# Antibody substitutions against a bacterial HNH nuclease domain-containing protein

Target, a bacterial HNH nuclease domain-containing protein: MSKAYVSAALKRLVCNRADFACEYCLMPEISVFVPHEIDHIIAEKHGGQTNENNLALACTICNKYKGSDLASIDPMNGEIVRLYHPRRDRWREHFKLEKGEIIPLTSIARVTVKLLQINRPERVEERRLLSQANILDIP

Starting antibody Fv, numbered sequentially along each chain: VH: EVQLQQSGAELARPGASVKLSCKASGYNFTKHDMQWVKQRPGQGLEWIGAILILLNEKRYIQNFKGKATLTADKSSSTAYMQLSSLASEDSAVYYCARIWWGYALDKEDYWGQGTSVTVSS VL: DIVMTQSPASLSMAIGEKVTIRCITSTDIDDGLNWYQQKPGEPPKLLISEASKLKPGVPSRFSSSGYGTDFVFTIENMLSEDVADYYCLQIVSLPLTFGGGTKLEIK

Structure prediction before any mutation:
């Protein structure tokens, strides 16, 4: 499957808008060896467009586990629930950062945290260290 | 003003080890990586590896795995590179550098002055 | 690893002539390429970032263009002060990789 072209200008807009941090898990690009990626929030396979309103900056881990998925099963009640959308949702309404753990506050957040494996122990520990060094920002 | 100040020239025998230092000032040392570059006399530039200071994560190009060991001391804002089992091909100038990378780069590079290492029998 | 093929390896030019150096990458790097000048005994100096952005204080006779895999560095009206080694560097992924370099001399 071919991938739609994302211009250098659009990539820069997305990166700058995100302040070079993953818009799901907050990981700053400067703190990892593998560059963050431009994520089609609604995957092209599902009709997602290549424009600023459907693009987000995501770390490779979040992008890998999200893939082309739009929803997952809420572990609390078994319902199918859509994933967090960085352009339409507000991070603080869905998540809380506590000592490196990203605590879900809503069903959308629960499916997103679980599917993207945001709270694997090593990821929580990395965010804890970054938070202590005051280089982890909440949008 | 950002500065990367490297330790002085090293003369070593084959099989020995040396530890080069790079003291950083003028920026948040812990927030950034530190990179190392080799240049043999009359030769081109060769990237060795990088260290992510805060998380203490390291990346080496294959040729330097086992040869170079990168470390850092956050309290002194100093990065180190140890070269082990020195041989004649390790005779070179070694630079520390902070090269910003990724798609949205428009930041300054900073380079140390270089440290000459000479391996002689 | 991204392989950088830089040409020519050496170049002799007269004052006032146009210098052209080419850098070919093994994979698409968009505009993620820097150009450096290195004079003897000095560390490399960044001249052009992101394929075409001239750094402050660098004379306008220096320029570069390219996107994807094929990049060209140009000095219009070479001066004696431009005698140096020149390198391209890709900045999109680790390990960062340099081109083999071009030694520029006066004819």
């Amino acid at each position: 499957m071919s991938k739609a072209y994302v211009s250098a200008a659009l990539k820069r807009l997305v990166c700058n808008r995100a302040d070079f941090a993953c818009e799901y898990c907050l990981m700053p690009e400067i703190s990892v060896f593998v560059p963050h990626e431009i994520d089609h929030i609604i995957a092209e396979k599902h009709g997602g467009q290549t424009n600023e309103n459907n693009l987000a900056l995501a770390c490779t881990i979040c992008n890998k586990y999200k893939g082309s998925d739009l929803a997952s099963i809420d572990p609390m009640n078994g319902e199918i629930v859509r994933l967090y959308h960085p352009r339409r949702d507000r991070w603080r309404e869905h998540f809380k950062l506590e000592k490196g753990e990203i605590i879900p506050l809503t069903s959308i957040a629960r499916v997103t945290v679980k599917l993207l494996q945001i709270n694997r122990p090593e990821r929580v520990e990395e965010r804890r260290l970054l938070s202590q060094a005051n280089i982890l920002d909440i949008p | 003003e950002v500065q990367l100040q490297q330790s002085g020239a090293e003369l070593a025998r084959p099989g020995a080890s040396v530890k080069l230092s790079c003291k950083a000032s003028g920026y948040n040392f812990t927030k950034h990586d530190m990179q190392w570059v080799k240049q043999r006399p009359g030769q081109g530039l060769e990237w060795i590896g990088a260290i992510l200071i805060l998380l203490n994560e390291k990346r080496y190009i294959q040729n330097f795995k086992g040869k170079a060991t990168l470390t850092a001391d956050k309290s002194s804002s100093t990065a180190y590179m140890q070269l082990s089992s020195l041989a004649s091909e390790d005779s070179a100038v070694y630079y520390c550098a902070r090269i910003w990378w990724g798609y949205a780069l428009d930041k300054e590079d900073y380079w140390g002055q270089g440290t000459s290492v000479t391996v002689s029998s | 690893d991204i392989v950088m093929t830089q040409s020519p390896a050496s170049l002799s030019m007269a004052i006032g002539e146009k210098v052209t150096i080419r850098c070919i990458t093994s994979t698409d790097i968009d505009d993620g390429l820097n150009w450096y000048q290195q004079k003897p005994g000095e560390p490399p100096k960044l001249l052009i970032s992101e394929a075409s952005k001239l750094k402050p204080g660098v004379p306008s006779r220096f320029s570069s263009s390219g996107y994807g895999t094929d990049f060209v560095f140009t000095i219009e009206n070479m001066l004696s002060e431009d005698v140096a080694d020149y390198y391209c560097l890709q900045i999109v992924s680790l390990p960062l990789t340099f081109g083999g370099g071009t030694k520029l001399e006066i004819k």

All structures and binding changes here come from a model's assessment of each variant's interface, not from measurement.

## Design 1: heavy-chain His32→Tyr

What does a larger aromatic ring do in CDR-H1?

Result: His32→Tyr is predicted to improve binding, and this design becomes the incumbent, the best so far. The histidine rests against target Ile30, whereas the tyrosine finds no consistent partner in this model, so the contacts do not explain the gain.

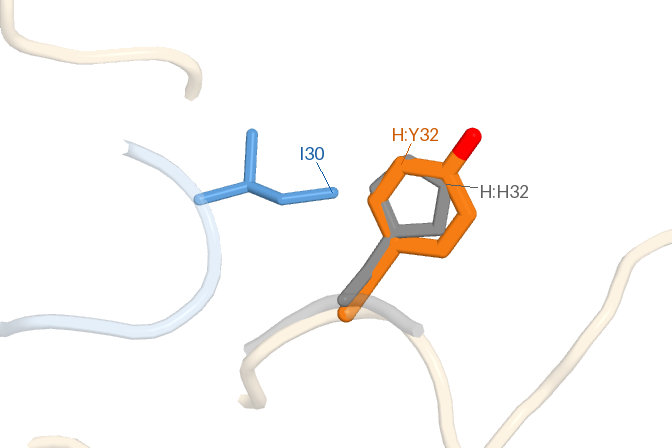
Heavy-chain His32→Tyr near target Ile30, with the old side chain gray, the new one orange and the target blue. Throughout, dashed lines are the polar contacts of just the one model drawn; the discussion ignores those that don't recur across predictions.

## Design 2: heavy-chain Lys31→Arg, Glu57→Ile, Arg59→Pro and Leu105→Phe

What follows from changing all three heavy-chain binding loops?

Result: The set is predicted to impair binding greatly, and the incumbent stays. Beforehand, heavy-chain Lys31 touches target Ile30 and Ile135, heavy-chain Arg59 meets target Phe33, and heavy-chain Leu105 meets target Asn16 and Phe20. Replacing Glu57 removes a like charge near target Glu126, but proline may distort CDR-H2. The variant cannot be placed reliably, and no single substitution can be blamed.

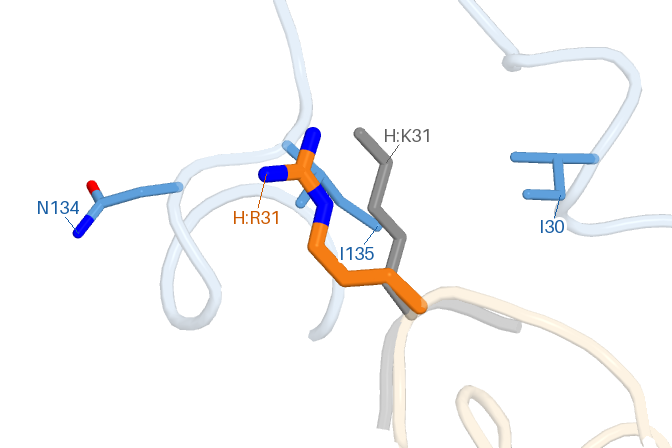
Heavy-chain Lys31→Arg with target Ile30, Asn134 and Ile135.

## Design 3: heavy-chain Ala50→Arg, Leu52→Phe, Leu54→Val and Leu105→Tyr

How does replacing four aliphatic side chains affect binding?

Result: Together they are predicted to impair it severely, and none is kept. In the incumbent, heavy-chain Ala50 and Leu52 both touch target Phe33, while heavy-chain Leu54 lies against target Leu130, Ala133 and Ile135. A long, charged arginine may fit this nonpolar surface poorly, but the model yields no dependable arrangement to check.

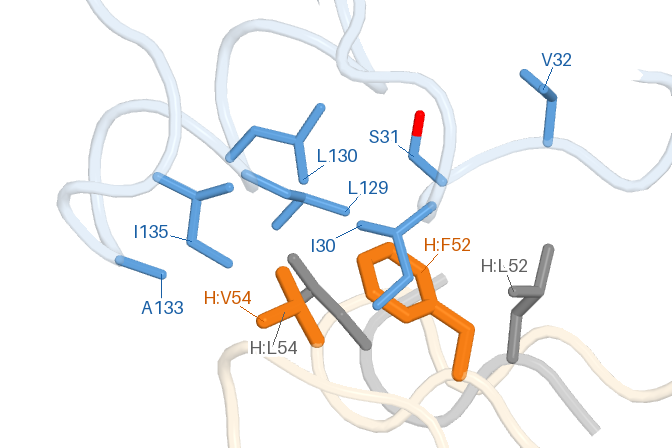
Heavy-chain Leu52→Phe and Leu54→Val with target residues including Ile30, Val32, Leu130 and Ile135.

## Design 4: heavy-chain Leu55→Phe, Trp101→Val and Asp106→Arg; light-chain Val92→Asn

What happens when CDR-H2, CDR-H3 and CDR-L3 change together?

Result: The combination is predicted to improve binding, and all four substitutions carry forward. Heavy-chain Phe55 keeps leucine's contacts with target Glu126 and Leu129 and adds Ser31 and Leu130, plausibly filling more space between the target's loop and helix. Heavy-chain Val101 touches target Val34 and Pro35, where tryptophan touches Phe33 and Pro35.

Heavy-chain position 106 still has no steady partner, and light-chain position 92 only grazes the target. Light-chain Asp31 switches its salt bridge from target Arg12 to Lys11, which light-chain Asp30 releases. No substitution can take the credit alone.

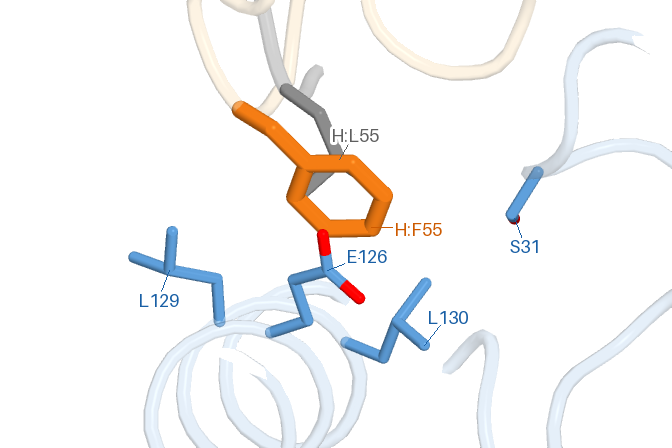
Heavy-chain Leu55→Phe with target Ser31, Glu126, Leu129 and Leu130.

## Design 5: heavy-chain Tyr32→Phe, Ile51→Pro and Phe55→Leu; light-chain Leu94→Glu

How does a set with a new proline and a new acid fare?

Result: It is predicted to impair binding sharply, leaving the incumbent in place. There, heavy-chain Tyr32 now reaches target Ile30, and light-chain Leu94 sits against target Phe33 and Val34. Burying glutamate beside that hydrophobic pair could be costly, and proline could strain CDR-H2. Both are conjectures, since the variant's placement is uncertain.

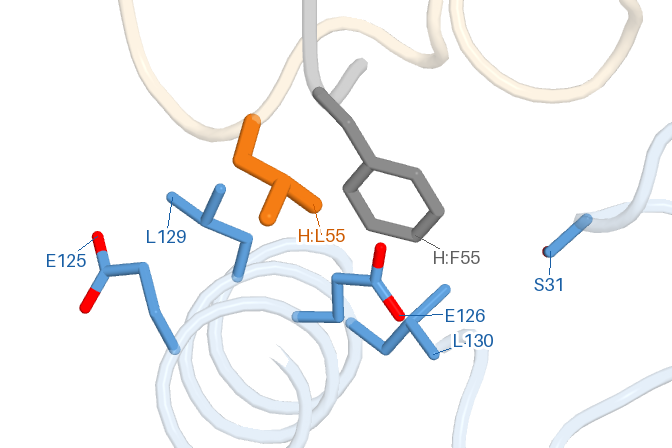
Heavy-chain Phe55→Leu, overlaid on the incumbent's pose, with target Ser31, Glu125, Glu126, Leu129 and Leu130.

## Design 6: heavy-chain Leu52→Met and Phe55→Ile; light-chain Ser93→Tyr and Leu94→Arg

What do paired changes in CDR-H2 and CDR-L3 bring?

Result: These are predicted to impair binding greatly and are dropped. No trustworthy complex emerges. The original heavy-chain Leu52 and light-chain Leu94 both contact target Phe33, so the set may disturb its hydrophobic surroundings from two sides, while also removing the ring beside target Leu129 and Leu130.

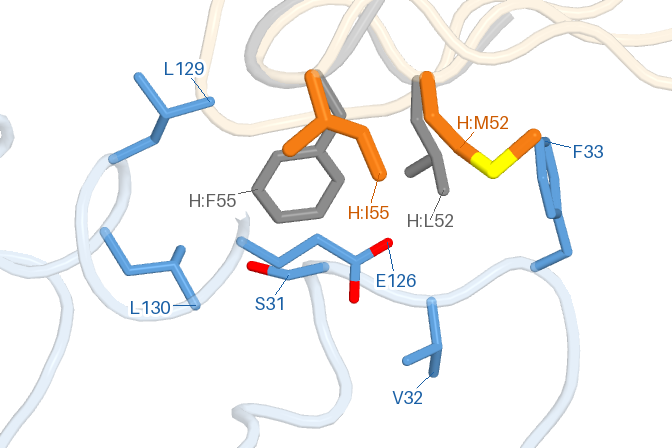
Heavy-chain Phe55→Ile and Leu52→Met, overlaid on the incumbent's pose, with target residues including Ser31, Phe33 and Leu129.

## Design 7: heavy-chain Phe55→Leu, Trp100→Ser, Tyr103→Glu and Ala104→Ser

Does a more polar CDR-H3, with leucine back at 55, matter?

Result: Predicted binding is about unchanged, so the incumbent remains. Leu55 loses target Ser31, and Ser100 loses target Ile30. Meanwhile, heavy-chain Glu103 gains a salt bridge to target Arg12 and contact with Phe20, and heavy-chain Ser104 adds a backbone hydrogen bond with target Glu29. Gains and losses may cancel.

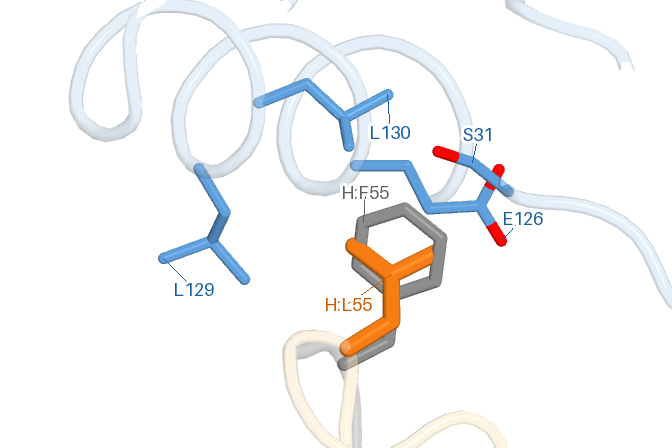
Heavy-chain Phe55→Leu with target Ser31, Glu126, Leu129 and Leu130.

## Design 8: light-chain Gly32→Tyr

What happens when a CDR-L1 glycine becomes a bulky aromatic residue?

Result: Gly32→Tyr is predicted to improve binding, giving a new incumbent. Glycine makes no lasting contact, but tyrosine lies against target Pro35. Aromatic rings pair well with proline, which may explain the gain. Elsewhere, heavy-chain Tyr103 reaches target Ala8, and light-chain Asp30 regains its salt bridge to target Lys11.

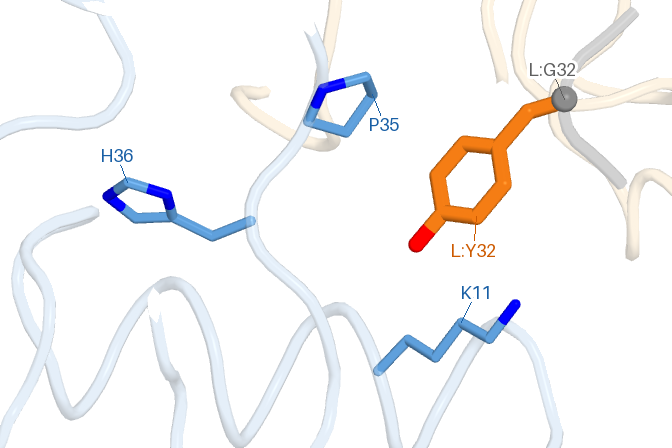
Light-chain Gly32→Tyr with target Lys11, Pro35 and His36.

## Design 9: heavy-chain Leu52→Phe

How does this CDR-H2 substitution behave alone?

Result: Leu52→Phe is predicted to impair binding and is not kept. Leucine spans target Ser31, Val32 and Phe33; phenylalanine trades Val32 for Ile30. Despite some new contacts elsewhere, heavy-chain Leu54 loses target Ala133 and heavy-chain Phe55 loses target Ser31, suggesting that the ring displaces its neighbors.

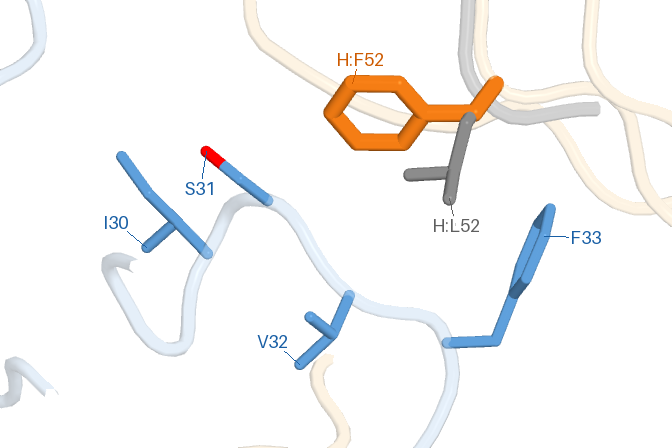
Heavy-chain Leu52→Phe with target Ile30, Ser31, Val32 and Phe33.

## Design 10: heavy-chain Leu52→Ile

What about leucine's isomer at the same position?

Result: Leu52→Ile leaves predicted binding much the same, and the incumbent stands. Isoleucine gives up target Ser31 but retains Val32 and Phe33, so a similarly sized aliphatic group appears sufficient.

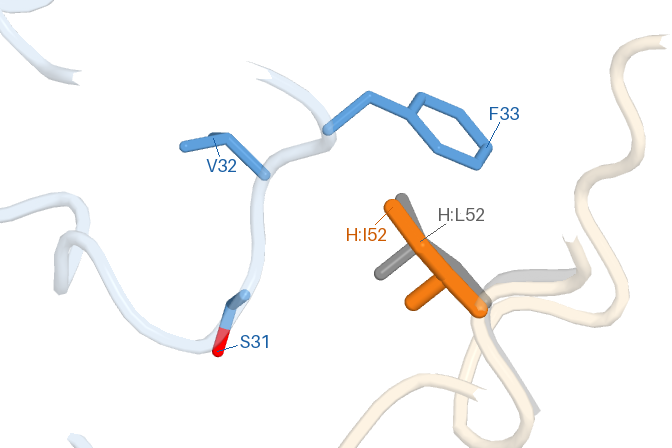
Heavy-chain Leu52→Ile with target Ser31, Val32 and Phe33.

## Design 11: heavy-chain Asn28→Thr

Does exchanging polar residues in CDR-H1 affect binding?

Result: Asn28→Thr is predicted to be roughly neutral and is not adopted. Neither residue consistently reaches the target, which fits that outcome.

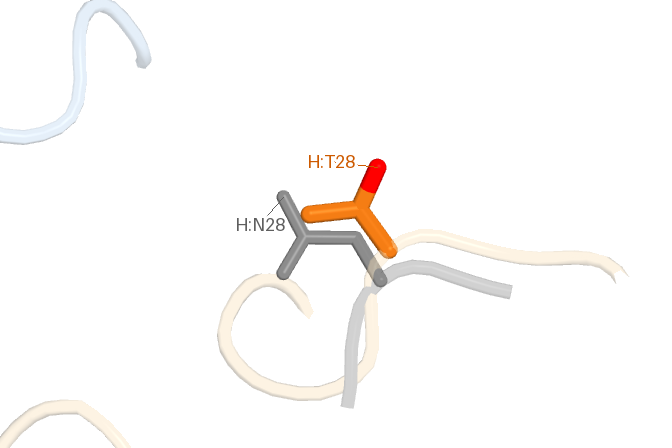
Heavy-chain Asn28→Thr, with no target residue near enough to draw.

## Design 12: heavy-chain Val101→Leu

What does one extra carbon do in CDR-H3?

Result: Modelled binding holds about level with Val101→Leu, so valine stays. Both side chains touch target Pro35, and the longer one finds no additional partner.

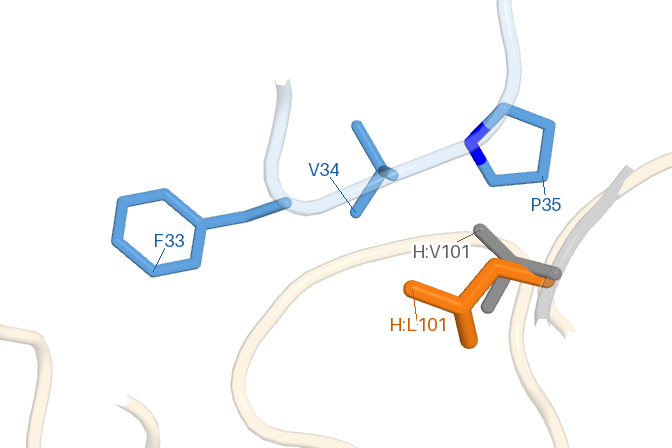
Heavy-chain Val101→Leu with target Phe33, Val34 and Pro35.

## Design 13: light-chain Leu94→Tyr

How does an aromatic ring compare with leucine in CDR-L3?

Result: Leu94→Tyr is predicted to impair binding severely and is discarded. Tyrosine keeps target Phe33 but loses Val34. Heavy-chain Val101 and light-chain Tyr32 both lose target Pro35, and heavy-chain Glu57 loses target Phe33. The added bulk may shift the antibody's fit along this loop.

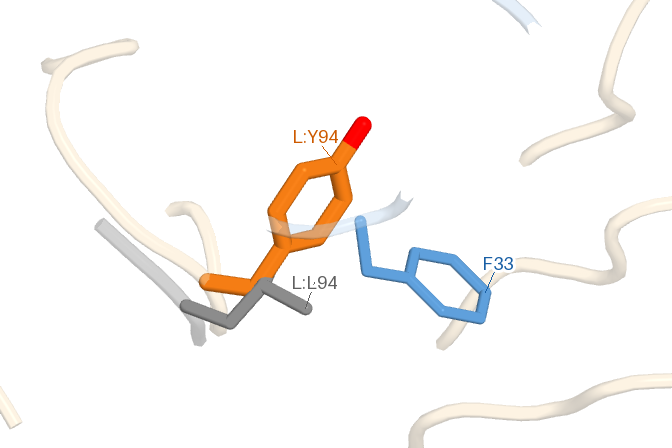
Light-chain Leu94→Tyr with target Phe33, the old binder overlaid on the new pose.

## Design 14: heavy-chain Asp33→Asn, Arg59→His and Gly102→Phe; light-chain Asp30→Leu

What follows from replacing three charged residues and a glycine?

Result: The set is predicted to impair binding greatly, and the incumbent holds. Light-chain Leu30 cannot keep aspartate's salt bridge to target Lys11. Heavy-chain Phe102 presses against target Glu29 and Ile30, where glycine only brushes the target. Heavy-chain His59 retains target Phe33, and heavy-chain position 33 remains marginal. The lost bridge or lost glycine flexibility could contribute, but neither is isolated.

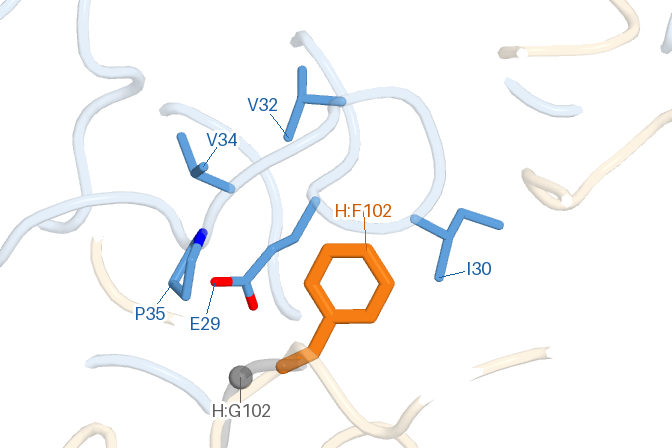
Heavy-chain Gly102→Phe with target Glu29, Ile30, Val32, Val34 and Pro35.

## The final design

Design 8 is the overall best and is predicted to bind far better than the start. It carries heavy-chain His32→Tyr, Leu55→Phe, Trp101→Val and Asp106→Arg, plus light-chain Gly32→Tyr and Val92→Asn. Its interface is modelled with confidence.

Final sequence: VH: EVQLQQSGAELARPGASVKLSCKASGYNFTKYDMQWVKQRPGQGLEWIGAILILFNEKRYIQNFKGKATLTADKSSSTAYMQLSSLASEDSAVYYCARIWVGYALRKEDYWGQGTSVTVSS VL: DIVMTQSPASLSMAIGEKVTIRCITSTDIDDYLNWYQQKPGEPPKLLISEASKLKPGVPSRFSSSGYGTDFVFTIENMLSEDVADYYCLQINSLPLTFGGGTKLEIK

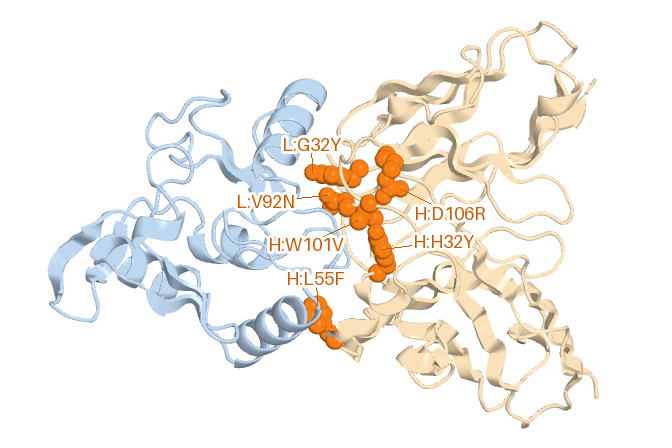
The final complex, with the target pale blue, the binder pale orange and side chains that differ from the start as orange spheres.

## What this target wants from a binder

The predictions favor a close hydrophobic fit around the target loop from Ile30 to Pro35, especially Phe33. That means leucine or isoleucine at heavy-chain 52, leucine at light-chain 94, and valine or leucine at heavy-chain 101. Tyrosine is favored at position 32 of both chains, meeting target Ile30 from the heavy chain and target Pro35 from the light chain.

Nonpolar residues at heavy-chain 54 and 55 cover the target helix around Leu129 and Leu130. Acidic light-chain Asp30 and Asp31 pair with target Lys11, and light-chain Glu50 with target Arg12, though none of these positions is tested alone.

The predictions disfavor phenylalanine at heavy-chain 52 and tyrosine at light-chain 94. Charge at light-chain 94, proline in CDR-H2 and removal of light-chain Asp30 also merit caution, although that evidence comes only from combined substitutions.